# Side-chain choices for an antibody Fv against a YbjN domain protein

The starting design is an antibody Fv that sits across a helical face and a neighbouring loop of a YbjN domain-containing protein from Bacteroidales. Every structure and binding effect described here is a computational prediction, not a measurement.

Target sequence: MRQEEIVNEIIKKCGNAEIIPSMGWHFMYNGRNFFYITGKDDGMIRFCIPHLVKADGYDVTQLSEAINDTNRSVKFIKVVKLDCGSVSLNYDHKTSPDETAADIVSHIITALDFASAYLLNKLKRK

Starting design: VH: QVQLQESGPGLVKPSQTLSLTCSFSGFSLTTDEVGVGWIRQPSGKGLEWLAHILADDKKSYNPSLKSRLTISKDTSKNQVSLKITSVTAADTAVYFCAHIKIIPYYFDYWGQGTLVTVSS VL: DIQMTQSTSSLSASVGDRVTITCRASQSIANGLNWYQQKPGKAVKLLIYYASNLASGVPSRFSGSGSGTDYTLTISSLQQEDFATYFCQQGYGPSTTFGQGTKLEIK

This is the structural model for those sequences.
Amino acid sequence: MRQEEIVNEIIKKCGNAEIIPSMGWHFMYNGRNFFYITGKDDGMIRFCIPHLVKADGYDVTQLSEAINDTNRSVKFIKVVKLDCGSVSLNYDHKTSPDETAADIVSHIITALDFASAYLLNKLKRK
Amino acid sequence: QVQLQESGPGLVKPSQTLSLTCSFSGFSLTTDEVGVGWIRQPSGKGLEWLAHILADDKKSYNPSLKSRLTISKDTSKNQVSLKITSVTAADTAVYFCAHIKIIPYYFDYWGQGTLVTVSS
Amino acid sequence: DIQMTQSTSSLSASVGDRVTITCRASQSIANGLNWYQQKPGKAVKLLIYYASNLASGVPSRFSGSGSGTDYTLTISSLQQEDFATYFCQQGYGPSTTFGQGTKLEIK
Repeated sequence: MRQEEIVNEIIKKCGNAEIIPSMGWHFMYNGRNFFYITGKDDGMIRFCIPHLVKADGYDVTQLSEAINDTNRSVKFIKVVKLDCGSVSLNYDHKTSPDETAADIVSHIITALDFASAYLLNKLKRK
Repeated sequence: QVQLQESGPGLVKPSQTLSLTCSFSGFSLTTDEVGVGWIRQPSGKGLEWLAHILADDKKSYNPSLKSRLTISKDTSKNQVSLKITSVTAADTAVYFCAHIKIIPYYFDYWGQGTLVTVSS
Repeated sequence: DIQMTQSTSSLSASVGDRVTITCRASQSIANGLNWYQQKPGKAVKLLIYYASNLASGVPSRFSGSGSGTDYTLTISSLQQEDFATYFCQQGYGPSTTFGQGTKLEIK
């Protein structure tokens, strides 16, 4: 699966993509910043939503429970609190020979968007 | 192409157990990130979700009916089964099975449905 | 337990009309809202998933919108084949629920 095929599917779904040298591609979807992270061609694809929230804006227990709940409730997504206090969402997908960019890119973007909205919804509730 | 078909007894007496089978093709419950669910519709009424089972064997039940429902799968036969115990006239409905996507949960392909009547 | 409410049970309209059907959730469902069409004697058909995504093979006159608790299905120019019952359904959690349905009738 080639990078061009993945970028074409991003543009088809989201209407935009901008190359970020040495990192990958940035695009906007539903008012959020998404990144397609390019790296070694080892049959893995990484998408992320960086910096969804900052930890210092929330009670520590509330944030930890919301992160854990989101990781338990939305498959395929890894929600992580980074050392800098930023909360980011990752989707790492191992490709198979039989699948195409059209099979997976829309799903990955939808899953990240839903997980981000799910997490934010949990943080607004007591 | 995804296809699903329900089979059931047609007629069941009150207090008995209703057993339904969904036979499907065009997907697998062992390797895909999908599921199969059951929805029913009494004549002239709305849709009521009953239960679903996912490829990883995770099961979910409608909370108001949970004590009466059992869902299971037979991956070698491409079948999903639903049992409803202690049936009454309120269980008379058309029963559908449907293919499920899980982000979010939605039913993208449905069977034609099978009518089950609980005679009094 | 998430309740889905379609406040209008029946709606009359003419071919060519713009039709809007509404659905309200008892709590925020983070765009986990889907729309279905049912015609008598026919299989139920997915129209819209994740609030606004058009399902494969669905005509472009159908669209979905909304967020949080309030969602709408719009038919931009009603066709004869669009007279049916429309259901919303929340897929926010695995314990999914349907709205009561809105029957769209010919005027």

Numbering runs sequentially along each chain rather than following an antibody scheme. Binder residues are marked VH or VL, and unmarked residues belong to the target.

In CDR-H3, VH I102 rests against K75, VH I103 against F76, A111 and F114, and VH P104 against F114. VH D56 forms a salt bridge with K75, while the light chain follows the target helix from T110 to N121.

## The light chain along the helix

VL Y92F alters a CDR-L3 tyrosine that lies against Y118 and hydrogen-bonds to N121. The substitution is predicted to weaken binding. No reliable pose emerges, but phenylalanine lacks only the hydroxyl, so losing the N121 bond is a plausible cause.

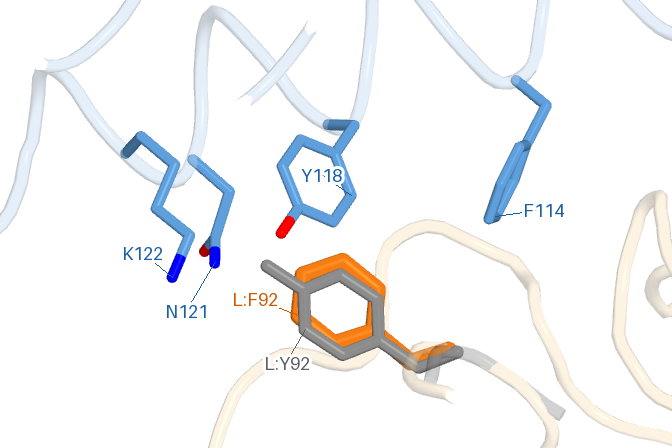
VL Y92F near F114, Y118 and N121, with the old side chain gray, the new one orange and target residues blue. Only one of the repeated predictions is pictured each time, with dashes for its possible hydrogen bonds; the text follows the consensus of the predictions, so the two can differ.

VL Y50F changes a CDR-L2 tyrosine that covers T110, D113 and F114, with hydrogen bonds to D113 and the F114 backbone. This mutant is a far weaker predicted binder than the starting design. Its placement is uncertain, though the result suggests that the ring needs its polar tip.

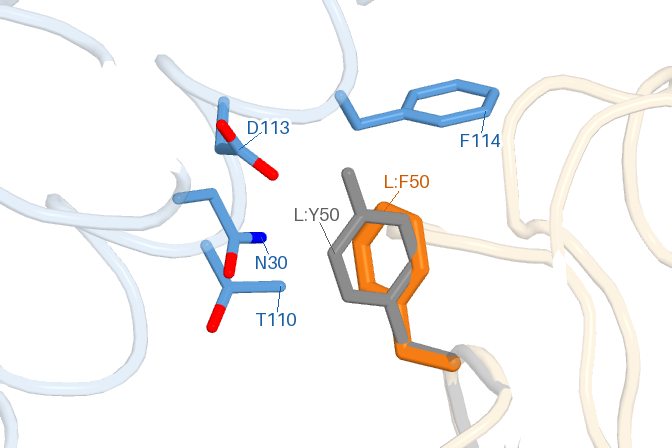
VL Y50F laid onto the earlier pose, beside T110, D113 and F114.

VL A30S adds a hydroxyl to a CDR-L1 alanine that touches A117. Given this change, the model expects greatly diminished binding. There is no dependable pose, but burying a polar group against a nonpolar surface may be costly.

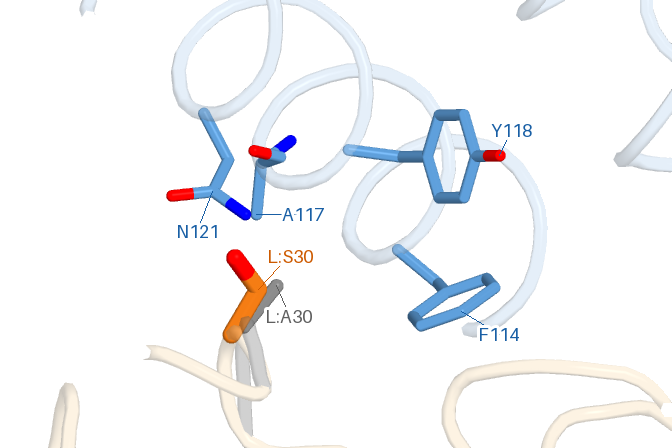
VL A30S overlaid on the earlier pose, with F114, A117, Y118 and N121.

## The heavy chain around K75 and F76

VH L54Q replaces a CDR-H2 leucine that only grazes K75. The mutant is predicted to bind less strongly than the start, which remains the best design so far. It has no trustworthy pose, and so faint an original contact does not explain the loss.

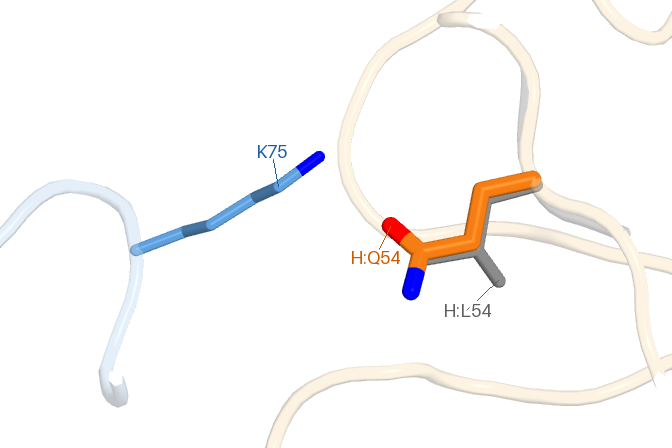
VH L54Q placed on the earlier pose, next to K75.

VH E33Y swaps a CDR-H1 glutamate lying against F76 for tyrosine. The substitution greatly strengthens predicted binding and is carried forward. The ring settles against H93 and H107, which probably offer better packing to an aromatic group than to a carboxylate.

The interface also shifts elsewhere. VH I103 takes over the K75 contact from VH I102, VL Y49 gains hydrogen bonds to K13 and S106, and VL S28 loses its backbone bond to N121.

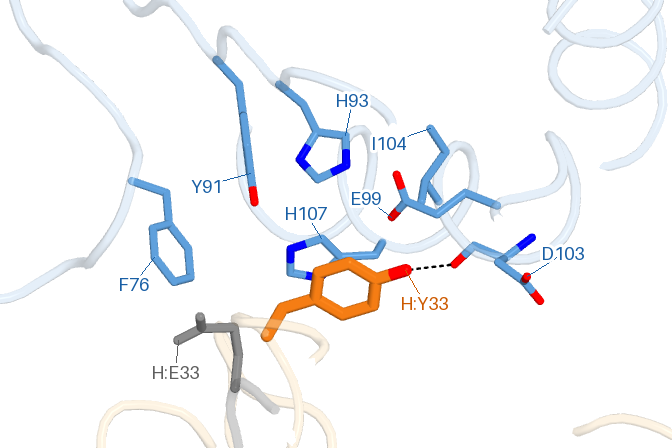
VH E33Y among F76, H93, E99 and H107.

VH D32Q removes the charge of the neighbouring CDR-H1 aspartate, which touches F76. The result is a weaker predicted binder than the best design so far. Glutamine keeps the F76 contact and VH I102 regains K75, so the contacts leave the decline unexplained.

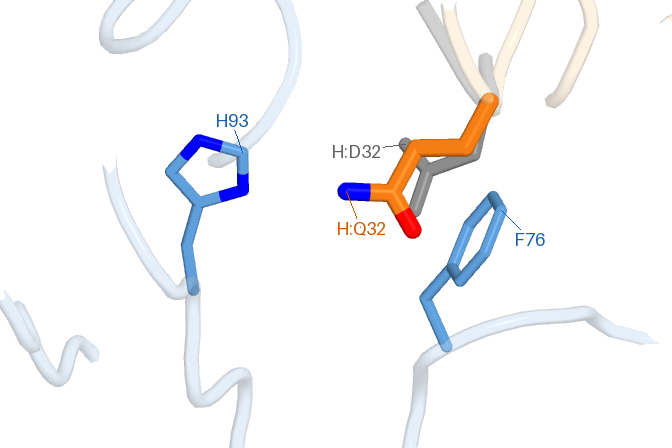
VH D32Q beside F76 and H93.

VH Y33R puts arginine where the tyrosine meets H93 and H107. The model expects binding to be about unaltered, and tyrosine stays. Arginine lies along F76, I104 and H107 and forms a salt bridge with E99, which may compensate for the missing ring.

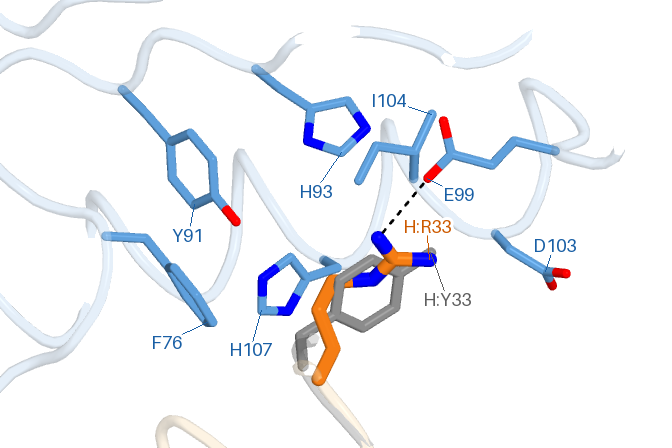
VH Y33R with F76, H93, E99, I104 and H107.

## CDR-L2 and the heavy-chain loops

VH P104W + VL Y50H changes two residues that touch F114. The tyrosine also contacts T110 and D113, and hydrogen-bonds to the D113 side chain and the backbones of D113 and F114. The mutant is predicted to bind far less strongly than the best design so far, and it cannot be placed reliably. Tryptophan may crowd the helix, or histidine may fall short of the tyrosine's partners, but the effects cannot be separated.

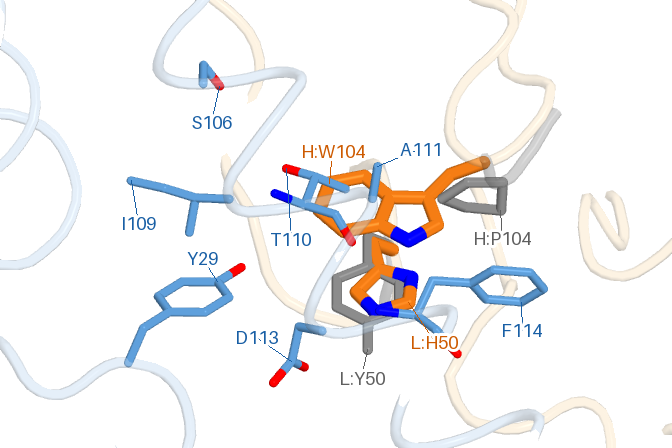
VH P104W + VL Y50H laid onto the earlier pose, near T110, D113 and F114.

VH Y33F + VL N53R removes the hydroxyl from the ring against H93 and H107, and replaces a CDR-L2 asparagine that hydrogen-bonds to K13 and Y29. Together the substitutions greatly weaken predicted binding. The pose is unresolved. Arginine near K13 could be repelled, but the missing hydroxyl could matter too.

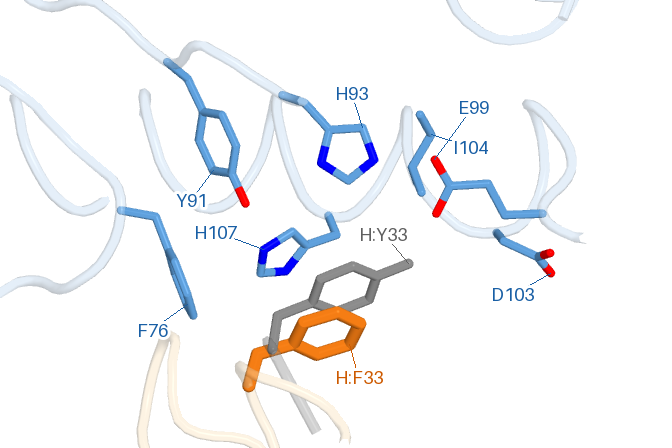
The VH Y33F substitution, with F76, H93, E99 and H107.

## CDR-H1 near F76, H93 and H107

VH Y33M exchanges the ring on H93 and H107 for a flexible, nonpolar chain. This is a far weaker predicted binder than the best design so far. Methionine reaches F76 and H107 but loses H93, suggesting that hydrophobicity alone is insufficient.

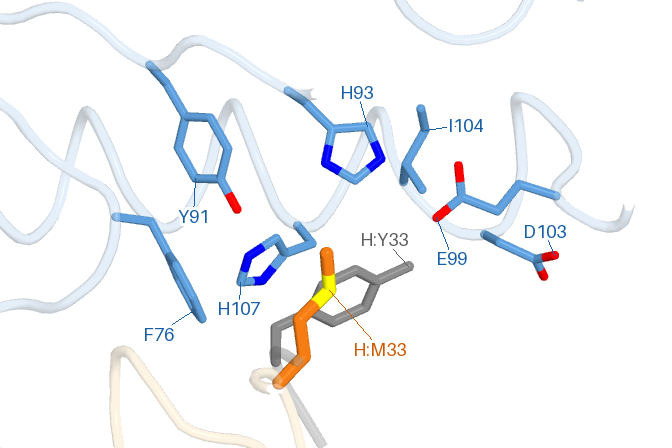
VH Y33M among F76, H93 and H107.

VH Y33Q replaces the same tyrosine, between the same histidines, with a neutral amide. The model expects greatly diminished binding. Like methionine, glutamine touches F76 and H107. Arginine also gives up H93 yet holds its ground, so the site seems to need either tyrosine's fit or a compensating salt bridge to E99.

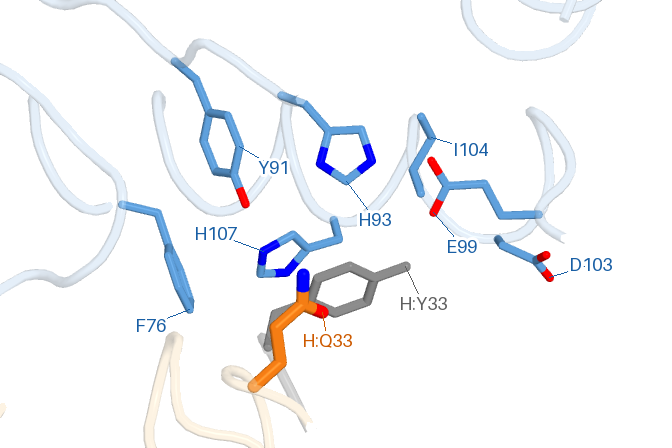
VH Y33Q near F76, H93, E99 and H107.

VH D32R reverses the charge of the aspartate against F76. The mutant is predicted to bind more strongly than the best design so far, so VH D32R is kept alongside VH E33Y. Arginine still contacts only F76. A longer-range attraction to the acidic stretch around D92, D98 and E99 is possible, but removing the negative charge cannot be the whole explanation, since glutamine does worse than aspartate.

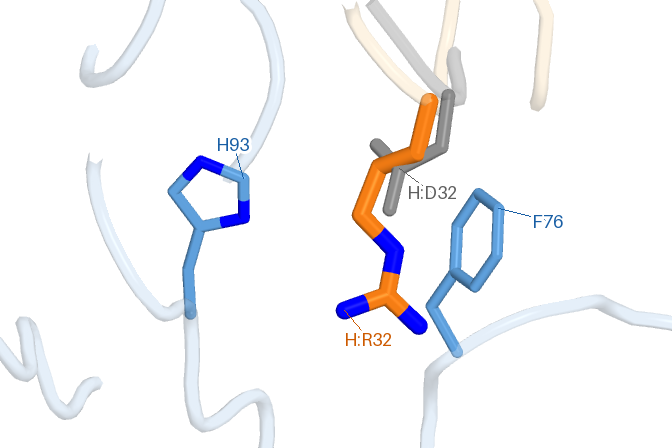
VH D32R next to F76 and H93.

## The helical face and the edges of the interface

VL Y49K replaces a framework tyrosine that hydrogen-bonds to K13 and S106. The substitution weakens predicted binding. Lysine merely brushes S106, and VL N53 also loses its bond to K13, although VH I102 picks up K75. The lost bonds and a like charge near K13 are the likely costs.

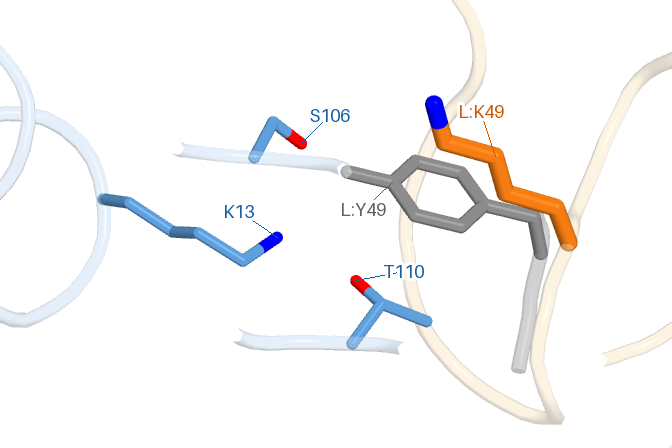
VL Y49K with K13, S106 and T110.

VL Y92W enlarges the CDR-L3 ring, which now touches both F114 and Y118 and bonds to N121. The mutant is a far weaker predicted binder than the best design so far. Tryptophan retains both aromatic neighbours but loses the hydrogen bond, and its bulk may fit poorly.

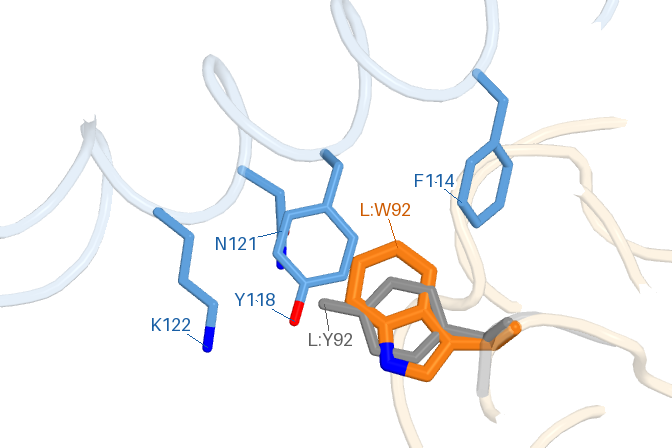
VL Y92W beside F114, Y118 and N121.

VH P104R puts arginine in place of the CDR-H3 proline on F114. The model expects sharply diminished binding and finds no convincing pose. A long, charged chain probably suits this nonpolar spot badly, and the loop may also depend on proline's rigidity.

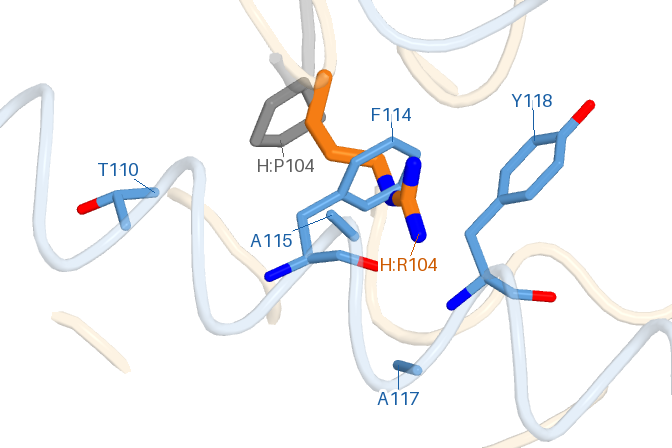
VH P104R overlaid on the earlier pose, near T110, F114 and Y118.

VL Y92T shortens the side chain that meets F114, Y118 and N121. This mutant is predicted to bind less strongly than the best design so far. Threonine still touches F114 and Y118, but the N121 bond disappears, as does the bond from VL N53 to K13. Its hydroxyl presumably lacks tyrosine's reach.

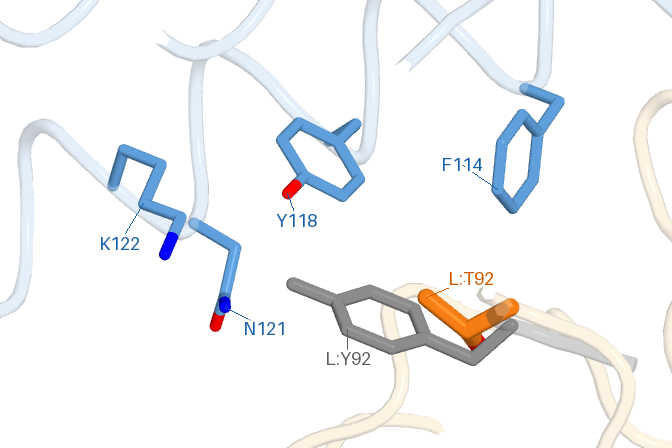
VL Y92T with F114, Y118 and N121.

VH S28K + VL A30L replaces a CDR-H1 serine that hydrogen-bonds to D98 and the CDR-L1 alanine, now against F114 and A117. The pair strengthens predicted binding and is kept. Lysine hardly reaches D98, whereas leucine spreads across F114, A117, Y118 and N121.

Elsewhere, VH R32 gains a hydrogen bond to the D92 backbone, VH K101 meets D103, and the VH I102 backbone bonds to H107. VH P104 leaves F114, VL S28 loses its bond to N121, and VL Y49 loses its bond to S106. Leucine's broader packing is a plausible reason for the gain, but neither substitution is tested alone.

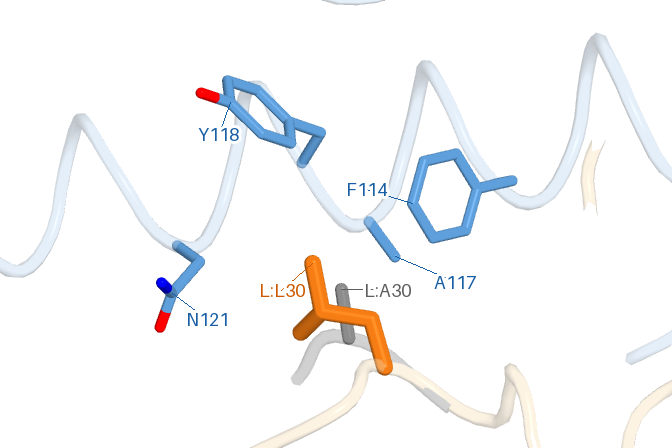
The VL A30L substitution among F114, A117, Y118 and N121.

## The whole interface

The best design overall carries VH S28K + VH D32R + VH E33Y + VL A30L, and its predicted binding is far better than that of the start.

Final design: VH: QVQLQESGPGLVKPSQTLSLTCSFSGFKLTTRYVGVGWIRQPSGKGLEWLAHILADDKKSYNPSLKSRLTISKDTSKNQVSLKITSVTAADTAVYFCAHIKIIPYYFDYWGQGTLVTVSS VL: DIQMTQSTSSLSASVGDRVTITCRASQSILNGLNWYQQKPGKAVKLLIYYASNLASGVPSRFSGSGSGTDYTLTISSLQQEDFATYFCQQGYGPSTTFGQGTKLEIK

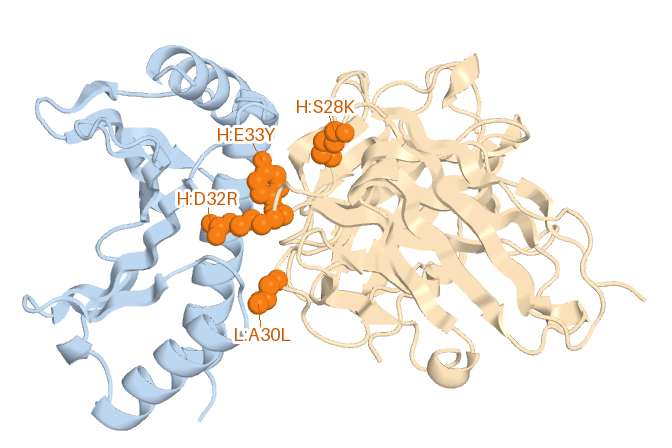
The final complex, with the target pale blue, the binder pale orange and side chains that differ from the start as orange spheres.

In this confidently modelled complex, VH I103 sits among V74, K75, F76, A111 and F114. Salt bridges join VH D56 to K75 and VH K101 to D103. These binder positions are never varied, so their importance is inferred from the structure alone.

In CDR-H1, the predictions favor VH R32 against F76, and VH Y33 against H93 and H107, where it now also hydrogen-bonds to E99. Arginine is a comparable alternative at VH 33, while glutamate, methionine and glutamine fare much worse.

On the light chain, they favor VL Y49 near K13, VL Y50 with its hydroxyl at the D113 and F114 stretch, and a nonpolar residue at VL 30, where leucine is supported only together with VH S28K. VL Y92 outperforms every replacement tried, although it touches only F114 in the final model, so its earlier N121 bond may not be the full reason.

Overall, the predictions favor nonpolar cover over F114 and A117, bordered by tyrosines and other groups that reach polar partners. They argue against stripping the hydroxyl from VL Y50 or VL Y92, placing serine at VL 30 or glutamine at VH 32 or VH 54, and introducing positive charge at VL 49 or VH 104.